User: The target is an ANTAR domain-containing protein from Streptomyces.

Target sequence: MTSEADTTQQLSQHPAPPETSMNTVLRLEDENLQLKEAVRSHAVVDQAIGVILAVGQLTPDQGWDVLRSTSQNTNIKLRHVAELIVDWARTGRLPTEIRSQLEHQLGVDRRRE

Starting antibody, numbered sequentially along each chain: VH: DVQLQESGPSLVKPSQTLSLTCSVTGDSITDDYWSWIRKFPGNRLEYMGFVYDERYISYNPSLKSRISITRDTSKNQYYLDLNSVTTEDTATYYCANSHLKYWGQGTLVTVSA VL: DIVLTQSPATLSVTPGNSVSLSCRASQSIGKALHWYQQKSHESPRLLIKYANKLASGIPSRFSGSGSGTDFTLSINSVETEDFGMYFCQQTPYWSYTFGGGTKLEIK

A model of the two together, with the target as the first chain:
């Protein structure tokens, strides 16, 4: 039975608004791009935590606390601090304010445990 | 520019759960962690907690047994649930970003019989 | 927990005069102390971050100072739009403790 295919062809020949179908595609593409960016953002934060764990010999929860506190006390967005820390792992370069705060937070977290 | 908007009921009965939604526009909630703050009659502010994701959530110890903060990245929203409310939970509730620079307009929630 | 004590609780001032508001922390918090203004029926607004860094869009008549346990918010030549509540807040500890506030009102 081809009734759904025939119905679809009939509905397709009805003045179905191509703009409506195109609007749906554009919306889904935008949602897809937003979800991909969300995955990338979490990956870089997780990578930064990994760098912090290695440097400070910390647990993941402690590494998160260090990252968050560094972001808070420098007033720099969490993702951006994470990006700078990941780049630092490769290049050895970290802005002085960020490095100072990171080192302070590593000292504070070690004393807490 | 980042904009936050609280929504939810303005009246809750004692012993029920207070549930609020924060809708965020102008930024993705995946790039940061997000806060709930409340202001009591008499102008005292209390930081309630934050959510980054399912792994990194933190609550004010005074609320820890009653509070839940969750998020839905597909809607770019995060939520407050406060269980077992009493009249002492009457307050204006605010959502805000991690650095407390961007705040919602606040919503008054009254707890009364 | 860190306790932030703000004084005075209420400060009456004639527009044009200058004032200073105090915030004292129960333990040293370095410079991680932030100031907020809240006018009637508005959300809190960040004025000063990290003790002395003026937030974007805040008039230069506002300034902050202090470190350790003693912090001051100064307002030079108070304007009528400045009346309202002022809160200090700390961030080195996760609790983000707020002070009890100082009400600035017209004399």
């Amino acid at each position: 039975m081809t009734s759904e295919a025939d119905t679809t062809q009939q509905l397709s020949q009805h003045p179905a608004p191509p703009e409506t179908s195109m609007n749906t595609v554009l919306r889904l593409e935008d949602e897809n791009l937003q979800l991909k960016e969300a995955v990338r953002s979490h990956a870089v934060v997780d990578q930064a935590i990994g760098v912090i764990l290695a440097v400070g010999q910390l647990t993941p929860d402690q590494g998160w606390d260090v990252l968050r506190s560094t972001s808070q006390n420098t007033n720099i967005k969490l993702r951006h601090v994470a990006e700078l820390i990941v780049d630092w792992a490769r290049t050895g370069r970290l802005p002085t304010e960020i490095r100072s705060q990171l080192e302070h937070q590593l000292g504070v977290d070690r004393r807490r445990e | 520019d980042v904009q936050l908007q609280e929504s939810g009921p303005s009246l809750v009965k004692p012993s029920q759960t207070l549930s609020l939604t924060c809708s965020v526009t102008g930024d993705s909630i995946t790039d940061d962690y997000w806060s709930w703050i409340r202001k009591f009659p008499g102008n005292r502010l209390e930081y309630m907690g934050f959510v980054y994701d399912e792994r990194y959530i933190s609550y004010n110890p005074s609320l820890k047994s009653r509070i839940s903060i969750t998020r839905d990245t597909s809607k770019n929203q995060y939520y407050l649930d406060l269980n077992s409310v009493t009249t002492e939970d009457t307050a204006t509730y605010y959502c805000a970003n991690s650095h407390l620079k961007y705040w919602g307009q606040g919503t008054l929630v009254t707890v009364s019989a | 927990d860190i306790v932030l004590t703000q004084s005075p609780a209420t400060l009456s001032v004639t527009p044009g005069n200058s004032v200073s508001l105090s915030c004292r922390a129960s333990q040293s918090i370095g410079k991680a102390l932030h100031w907020y203004q809240q006018k009637s029926h508005e959300s809190p607004r960040l004025l000063i971050k990290y003790a002395n860094k003026l937030a974007s869009g805040i008039p230069s008549r506002f300034s902050g100072s202090g470190s350790g346990t003693d912090f001051t918010l100064s307002i030079n030549s108070v304007e009528t739009e400045d009346f309202g509540m002022y809160f200090c807040q700390q961030t080195p500890y996760w609790s983000y403790t707020f002070g009890g506030g100082t009400k600035l009102e017209i004399k």

Model: All structures and binding effects here are computational predictions rather than experimental measurements.

User: What does heavy-chain Thr30 to Lys do?

Model: It is predicted to weaken binding. In CDR-H1, the threonine rests against target Ala38 and hydrogen-bonds through its backbone to Ser41, while lysine only grazes Ser41. The antibody shifts, and heavy-chain Asp31 loses its bonds to target Ser41 and Lys77. A long, positive side chain may fit poorly here.

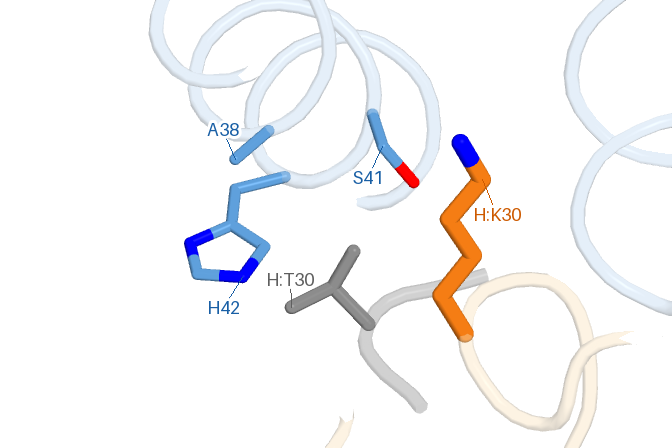
Heavy-chain Thr30 to Lys near target Ala38, Ser41 and His42, with the old side chain gray, the new one orange and target residues blue. Only one of the repeated predictions is pictured each time, with dashes for its possible hydrogen bonds; the discussion ignores those that don't recur across predictions.

User: What about heavy-chain Tyr52 to Phe together with heavy-chain His99 to Arg?

Model: Predicted affinity falls sharply. Tyr52 in CDR-H2 lies against target His42, Val45, Trp64 and Leu78. His99 in CDR-H3 hydrogen-bonds to the backbone of target Ser71 and contacts Gln72 and Asn75. The variant cannot be placed reliably on the target, so its contacts are unknown, and either the missing hydroxyl or the longer, charged arginine could be responsible.

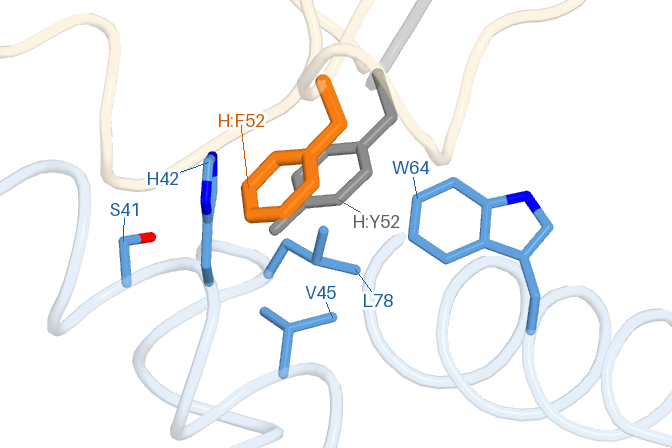
Heavy-chain Tyr52 to Phe among target Ser41, His42, Val45, Trp64 and Leu78.

User: And heavy-chain Lys101 to Ser?

Model: This substitution is computed to be favorable, giving a new best design so far. Neither residue at this CDR-H3 position keeps contact with the target. Light-chain Tyr50 gains a hydrogen bond to target Gln101, so the effect may be indirect, but the contacts leave its cause unclear.

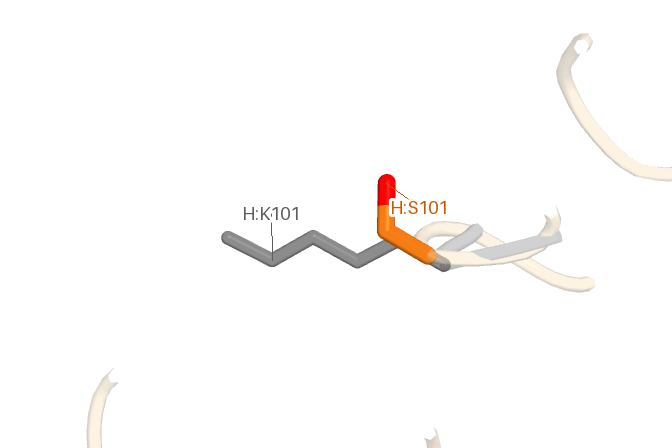
Heavy-chain Lys101 to Ser, with no target residue close enough to draw.

User: With Ser101 carried forward, what happens with light-chain Tyr50 to Asn?

Model: Predicted affinity is about the same, and Tyr50 stays. This CDR-L2 tyrosine leans on target Asn73 and hydrogen-bonds to Gln101, whereas the smaller asparagine just brushes Asn73, Thr74 and Asn75. The tyrosine's contacts therefore seem dispensable.

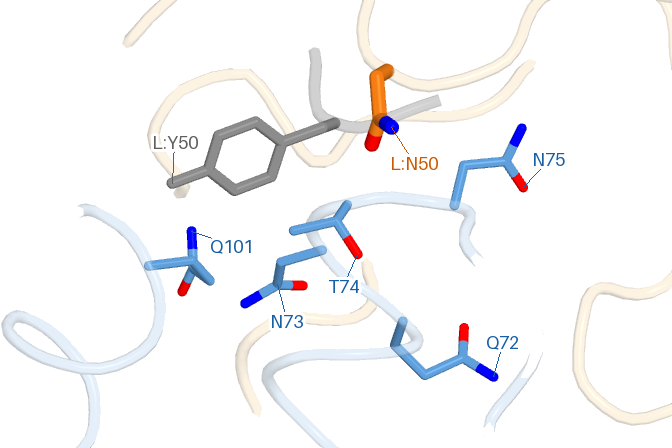
Light-chain Tyr50 to Asn near target Gln72, Asn73, Thr74, Asn75 and Gln101.

User: How does heavy-chain Phe50 to Pro fare?

Model: The modelled interface deteriorates greatly. The CDR-H2 phenylalanine packs against target Trp64 and Arg68, but proline reaches only Arg68. Nearby contacts rearrange, with heavy-chain Asp31 releasing target Ser41 and Lys77. Losing the aromatic contact with Trp64 probably matters, and proline may also strain the backbone.

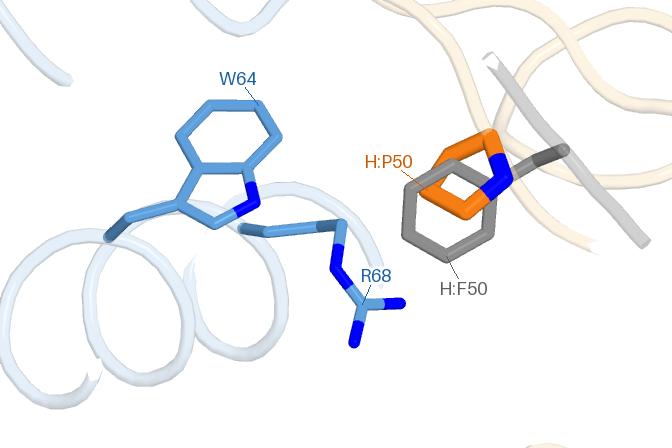
Heavy-chain Phe50 to Pro beside target Trp64 and Arg68.

User: What follows from heavy-chain Tyr33 to Arg?

Model: It is predicted to weaken binding severely. The CDR-H1 tyrosine sits against target Trp64 and Arg68 and hydrogen-bonds to Gln72. Arginine keeps the Arg68 and Gln72 contacts and adds Leu78 and a hydrogen bond to Ser71, but leaves Trp64. Heavy-chain Tyr52 also comes off target His42. Replacing an aromatic ring with a positive charge beside target Arg68 plausibly outweighs the additions.

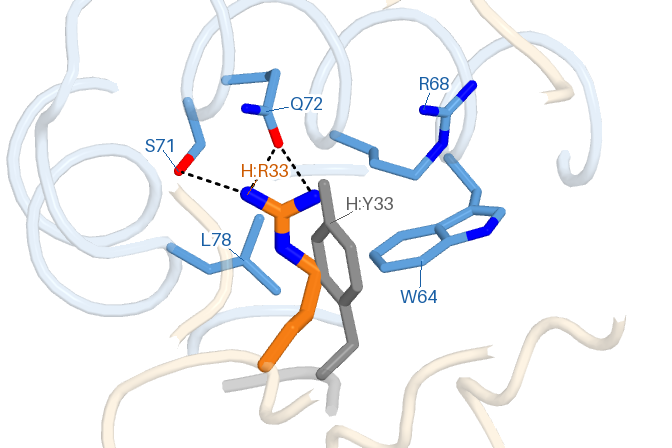
Heavy-chain Tyr33 to Arg among target Trp64, Arg68, Ser71, Gln72 and Leu78.

User: The next step pairs heavy-chain Asp31 to Asn with light-chain Lys53 to Leu. What is the result?

Model: The pair is computed to be unfavorable. Asn31 in CDR-H1 still hydrogen-bonds to target Ser41 and adds hydrogen bonds to Arg79, but cannot form the aspartate's salt bridges with Lys77 and Arg79. In CDR-L2, leucine gives up the lysine's salt bridge to target Glu97 and finds no lasting contact. Lost charge pairing is a likely cause, though neither substitution is tested alone.

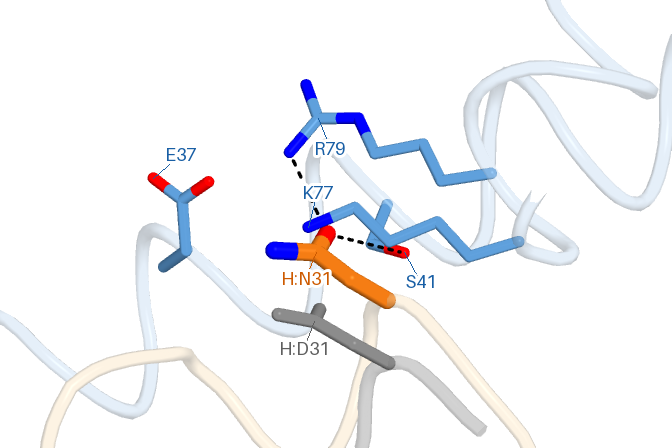
Heavy-chain Asp31 to Asn near target Glu37, Ser41, Lys77 and Arg79.

User: What about heavy-chain Phe50 to His?

Model: Predicted affinity falls. Histidine loses the phenylalanine's contact with target Trp64 and scarcely reaches Arg68, and heavy-chain Arg71 loses its hydrogen bond to target His42. Together with the proline result, this suggests that the position needs a sizable hydrophobic ring, which the smaller, more polar histidine does not supply.

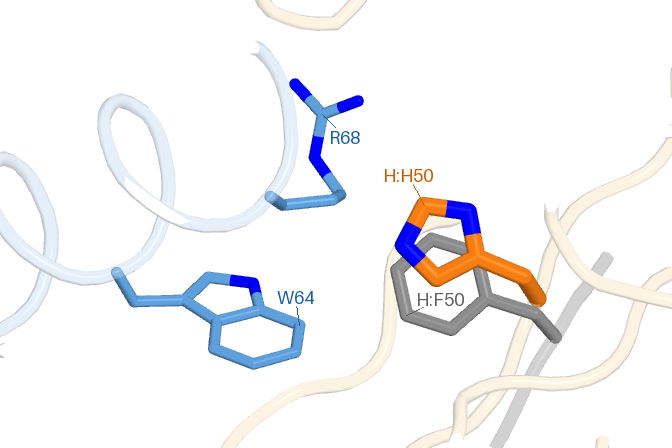
Heavy-chain Phe50 to His beside target Trp64 and Arg68.

User: And light-chain Tyr93 to Thr?

Model: The modelled interface is about as good as before, so Tyr93 remains. This CDR-L3 tyrosine only skims target Arg112, and threonine only skims Arg68. Trading one marginal contact for another apparently matters little.

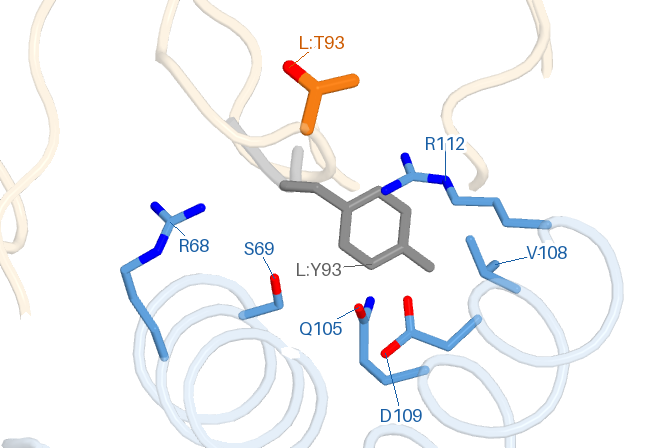
Light-chain Tyr93 to Thr near target Arg68, Ser69, Gln105, Val108, Asp109 and Arg112.

User: What does heavy-chain Tyr56 to Gly do?

Model: It is computed to be strongly unfavorable. The CDR-H2 tyrosine covers target Ile49 and Trp64, and with glycine no dependable binding arrangement emerges. Removing the side chain presumably uncovers this hydrophobic patch and may loosen the loop.

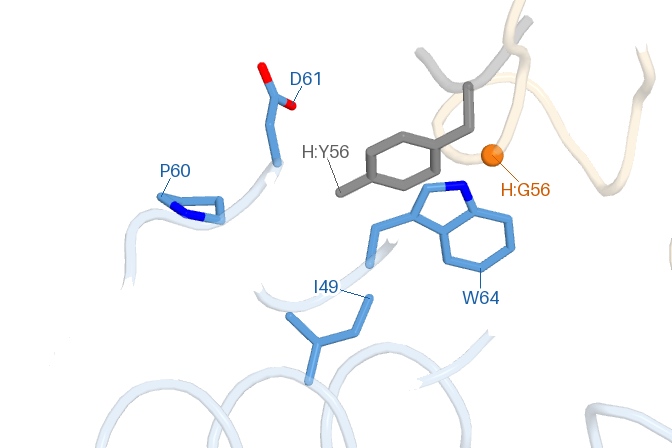
Heavy-chain Tyr56 to Gly near target Ile49, Pro60, Asp61 and Trp64.

User: How about heavy-chain Tyr33 to Trp?

Model: Predicted affinity rises, making this the best design so far. Tyrosine contacts target Trp64 and Arg68 and hydrogen-bonds to Gln72, while tryptophan spreads across Arg68, Ser71, Gln72 and Leu78. The Gln72 hydrogen bond goes, as does the salt bridge from heavy-chain Asp31 to target Lys77. The broader ring seems to more than compensate, reaching much the same residues as arginine did, but without a positive charge.

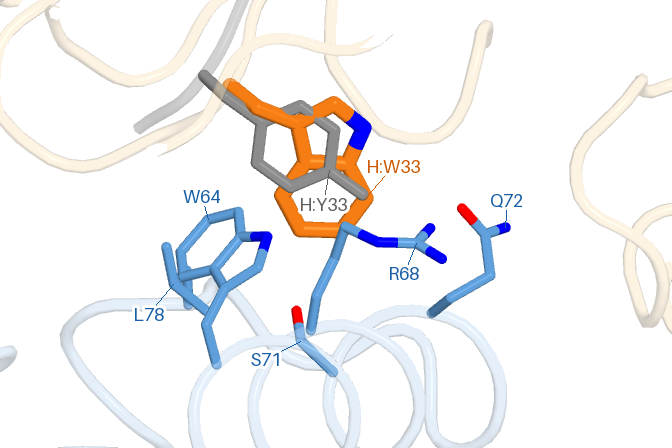
Heavy-chain Tyr33 to Trp among target Trp64, Arg68, Ser71, Gln72 and Leu78.

User: Keeping Trp33, what comes of light-chain Trp94 to Arg with light-chain Tyr96 to Glu?

Model: The modelled interface improves, and both CDR-L3 substitutions enter the best design so far. Trp94 has only a glancing contact with target Arg68, and Arg94 is similarly loose against Asp65 and Arg68. At position 96, the tyrosine's hydrogen bond to target Arg68 gives way to a glutamate salt bridge. That charge pairing is a plausible explanation, but the two contributions cannot be separated.

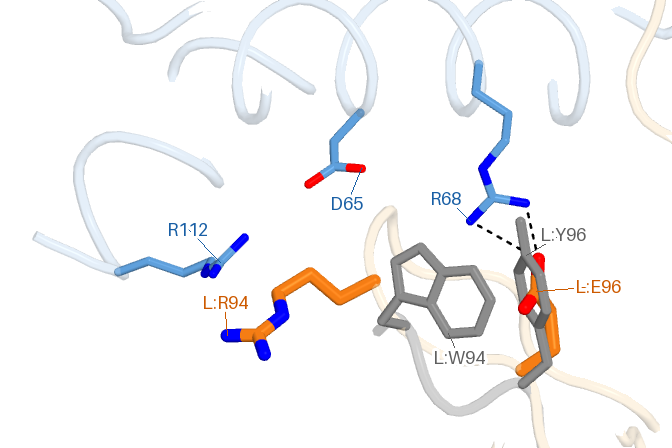
Light-chain Trp94 to Arg and Tyr96 to Glu near target Asp65, Arg68 and Arg112, with the old antibody overlaid on the new pose.

User: From there, what does light-chain Pro92 to Lys do?

Model: Predicted affinity holds roughly steady, and the substitution is not kept. The CDR-L3 proline grazes target Ser69, and lysine grazes His104 instead. Neither appears to contribute much.

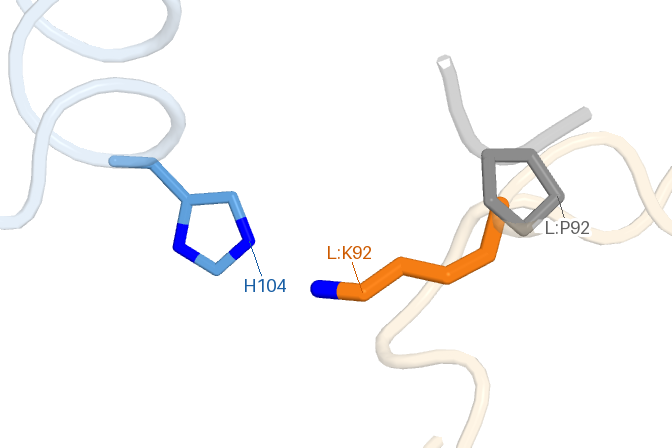
Light-chain Pro92 to Lys near target His104.

User: What about heavy-chain Trp33 to Phe?

Model: This is predicted to weaken binding. In the best design so far, tryptophan contacts target Trp64 as well as Arg68, Ser71, Gln72 and Leu78. Phenylalanine no longer reaches Ser71 or Leu78, and heavy-chain His99 loses a hydrogen bond to target Asn75, although heavy-chain Thr30 and Asp31 gain contacts. Across the residues tried, this site seems to reward a large, uncharged aromatic surface.

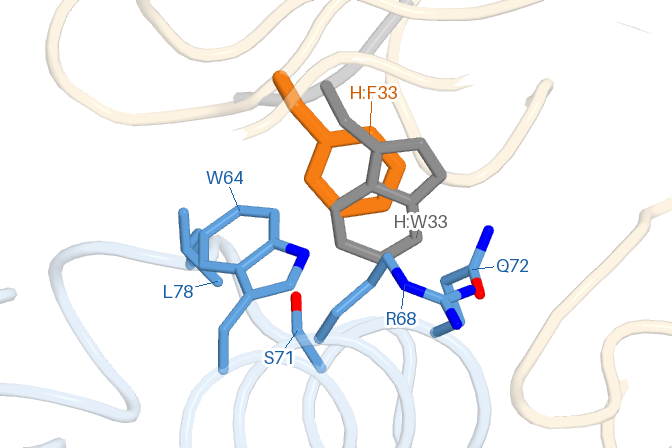
Heavy-chain Trp33 to Phe among target Trp64, Arg68, Ser71, Gln72 and Leu78.

User: And light-chain Gly30 to Glu?

Model: It is computed to be roughly neutral, so glycine stays. This CDR-L1 position goes from no lasting contact to a hydrogen bond with target His104, while light-chain Tyr93 loses one to target Arg112. The changes may offset each other.

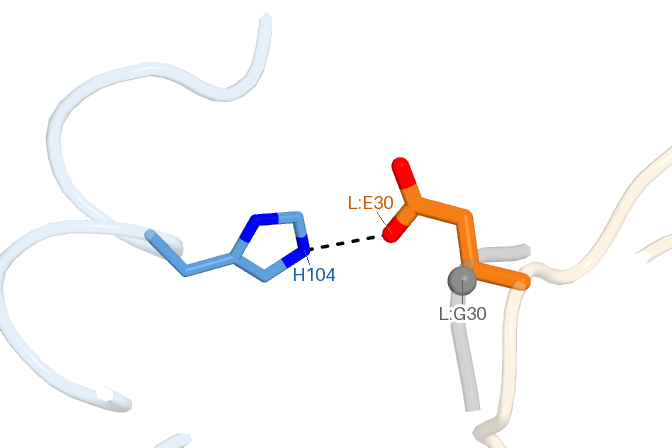
Light-chain Gly30 to Glu near target His104.

User: What happens with light-chain Lys49 to Leu?

Model: Predicted affinity hardly moves, and lysine is retained. This framework lysine lies against target Gln72 and Asn75, while leucine keeps only Asn75. Heavy-chain His99 loses its hydrogen bond to target Asn75 and its contact with Ile76, and light-chain Arg94 settles against target Asp65. The lysine's charge seems unnecessary here.

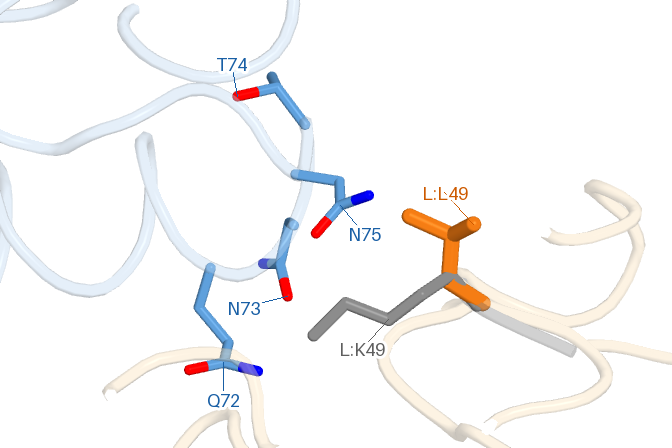
Light-chain Lys49 to Leu near target Gln72, Asn73, Thr74 and Asn75.

User: Which design is best overall?

Model: It combines heavy-chain Tyr33 to Trp and Lys101 to Ser with light-chain Trp94 to Arg and Tyr96 to Glu. Its predicted affinity is far above that of the starting antibody, and its interface is modelled with confidence.

Final sequence: VH: DVQLQESGPSLVKPSQTLSLTCSVTGDSITDDWWSWIRKFPGNRLEYMGFVYDERYISYNPSLKSRISITRDTSKNQYYLDLNSVTTEDTATYYCANSHLSYWGQGTLVTVSA VL: DIVLTQSPATLSVTPGNSVSLSCRASQSIGKALHWYQQKSHESPRLLIKYANKLASGIPSRFSGSGSGTDFTLSINSVETEDFGMYFCQQTPYRSETFGGGTKLEIK

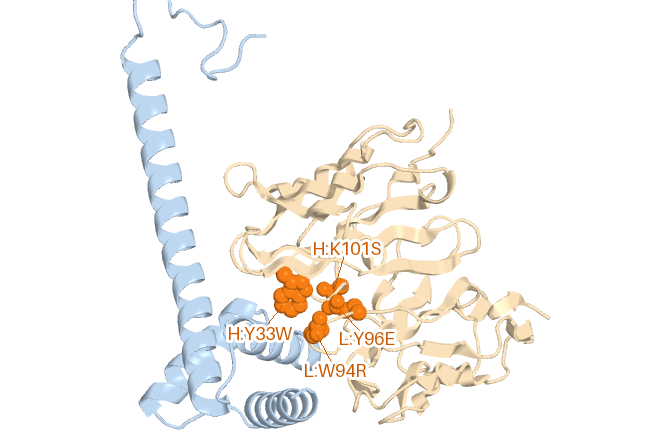
The whole final complex, with the target pale blue, the antibody pale orange and side chains that differ from the start as orange spheres.

User: What does this target want from a binder?

Model: The predictions favor aromatic side chains around target Trp64. Heavy-chain Trp33 spans Trp64, Arg68, Ser71, Gln72 and Leu78 on the target, Phe50 covers Trp64 and Arg68, and Tyr56 covers Ile49 and Trp64. Heavy-chain Tyr52, against target His42, Val45, Trp64 and Leu78, and His99, bonded to target Ser71 and Asn75, also look worth keeping, though they are only changed together.

Around this core, the predictions favor complementary charges: light-chain Glu96 opposite target Arg68, heavy-chain Asp31 opposite target Arg79, and light-chain Lys53 opposite target Glu97, each supported only by a paired substitution. Serine is preferred to lysine at heavy-chain 101 for unclear reasons, while light-chain positions 30, 49, 50, 92 and 93 tolerate the changes tried.

The predictions argue against shrinking the aromatic side chains at heavy-chain 33, 50 and 56, placing long positive side chains at heavy-chain 30 or 33, and neutralizing heavy-chain Asp31 and light-chain Lys53 together.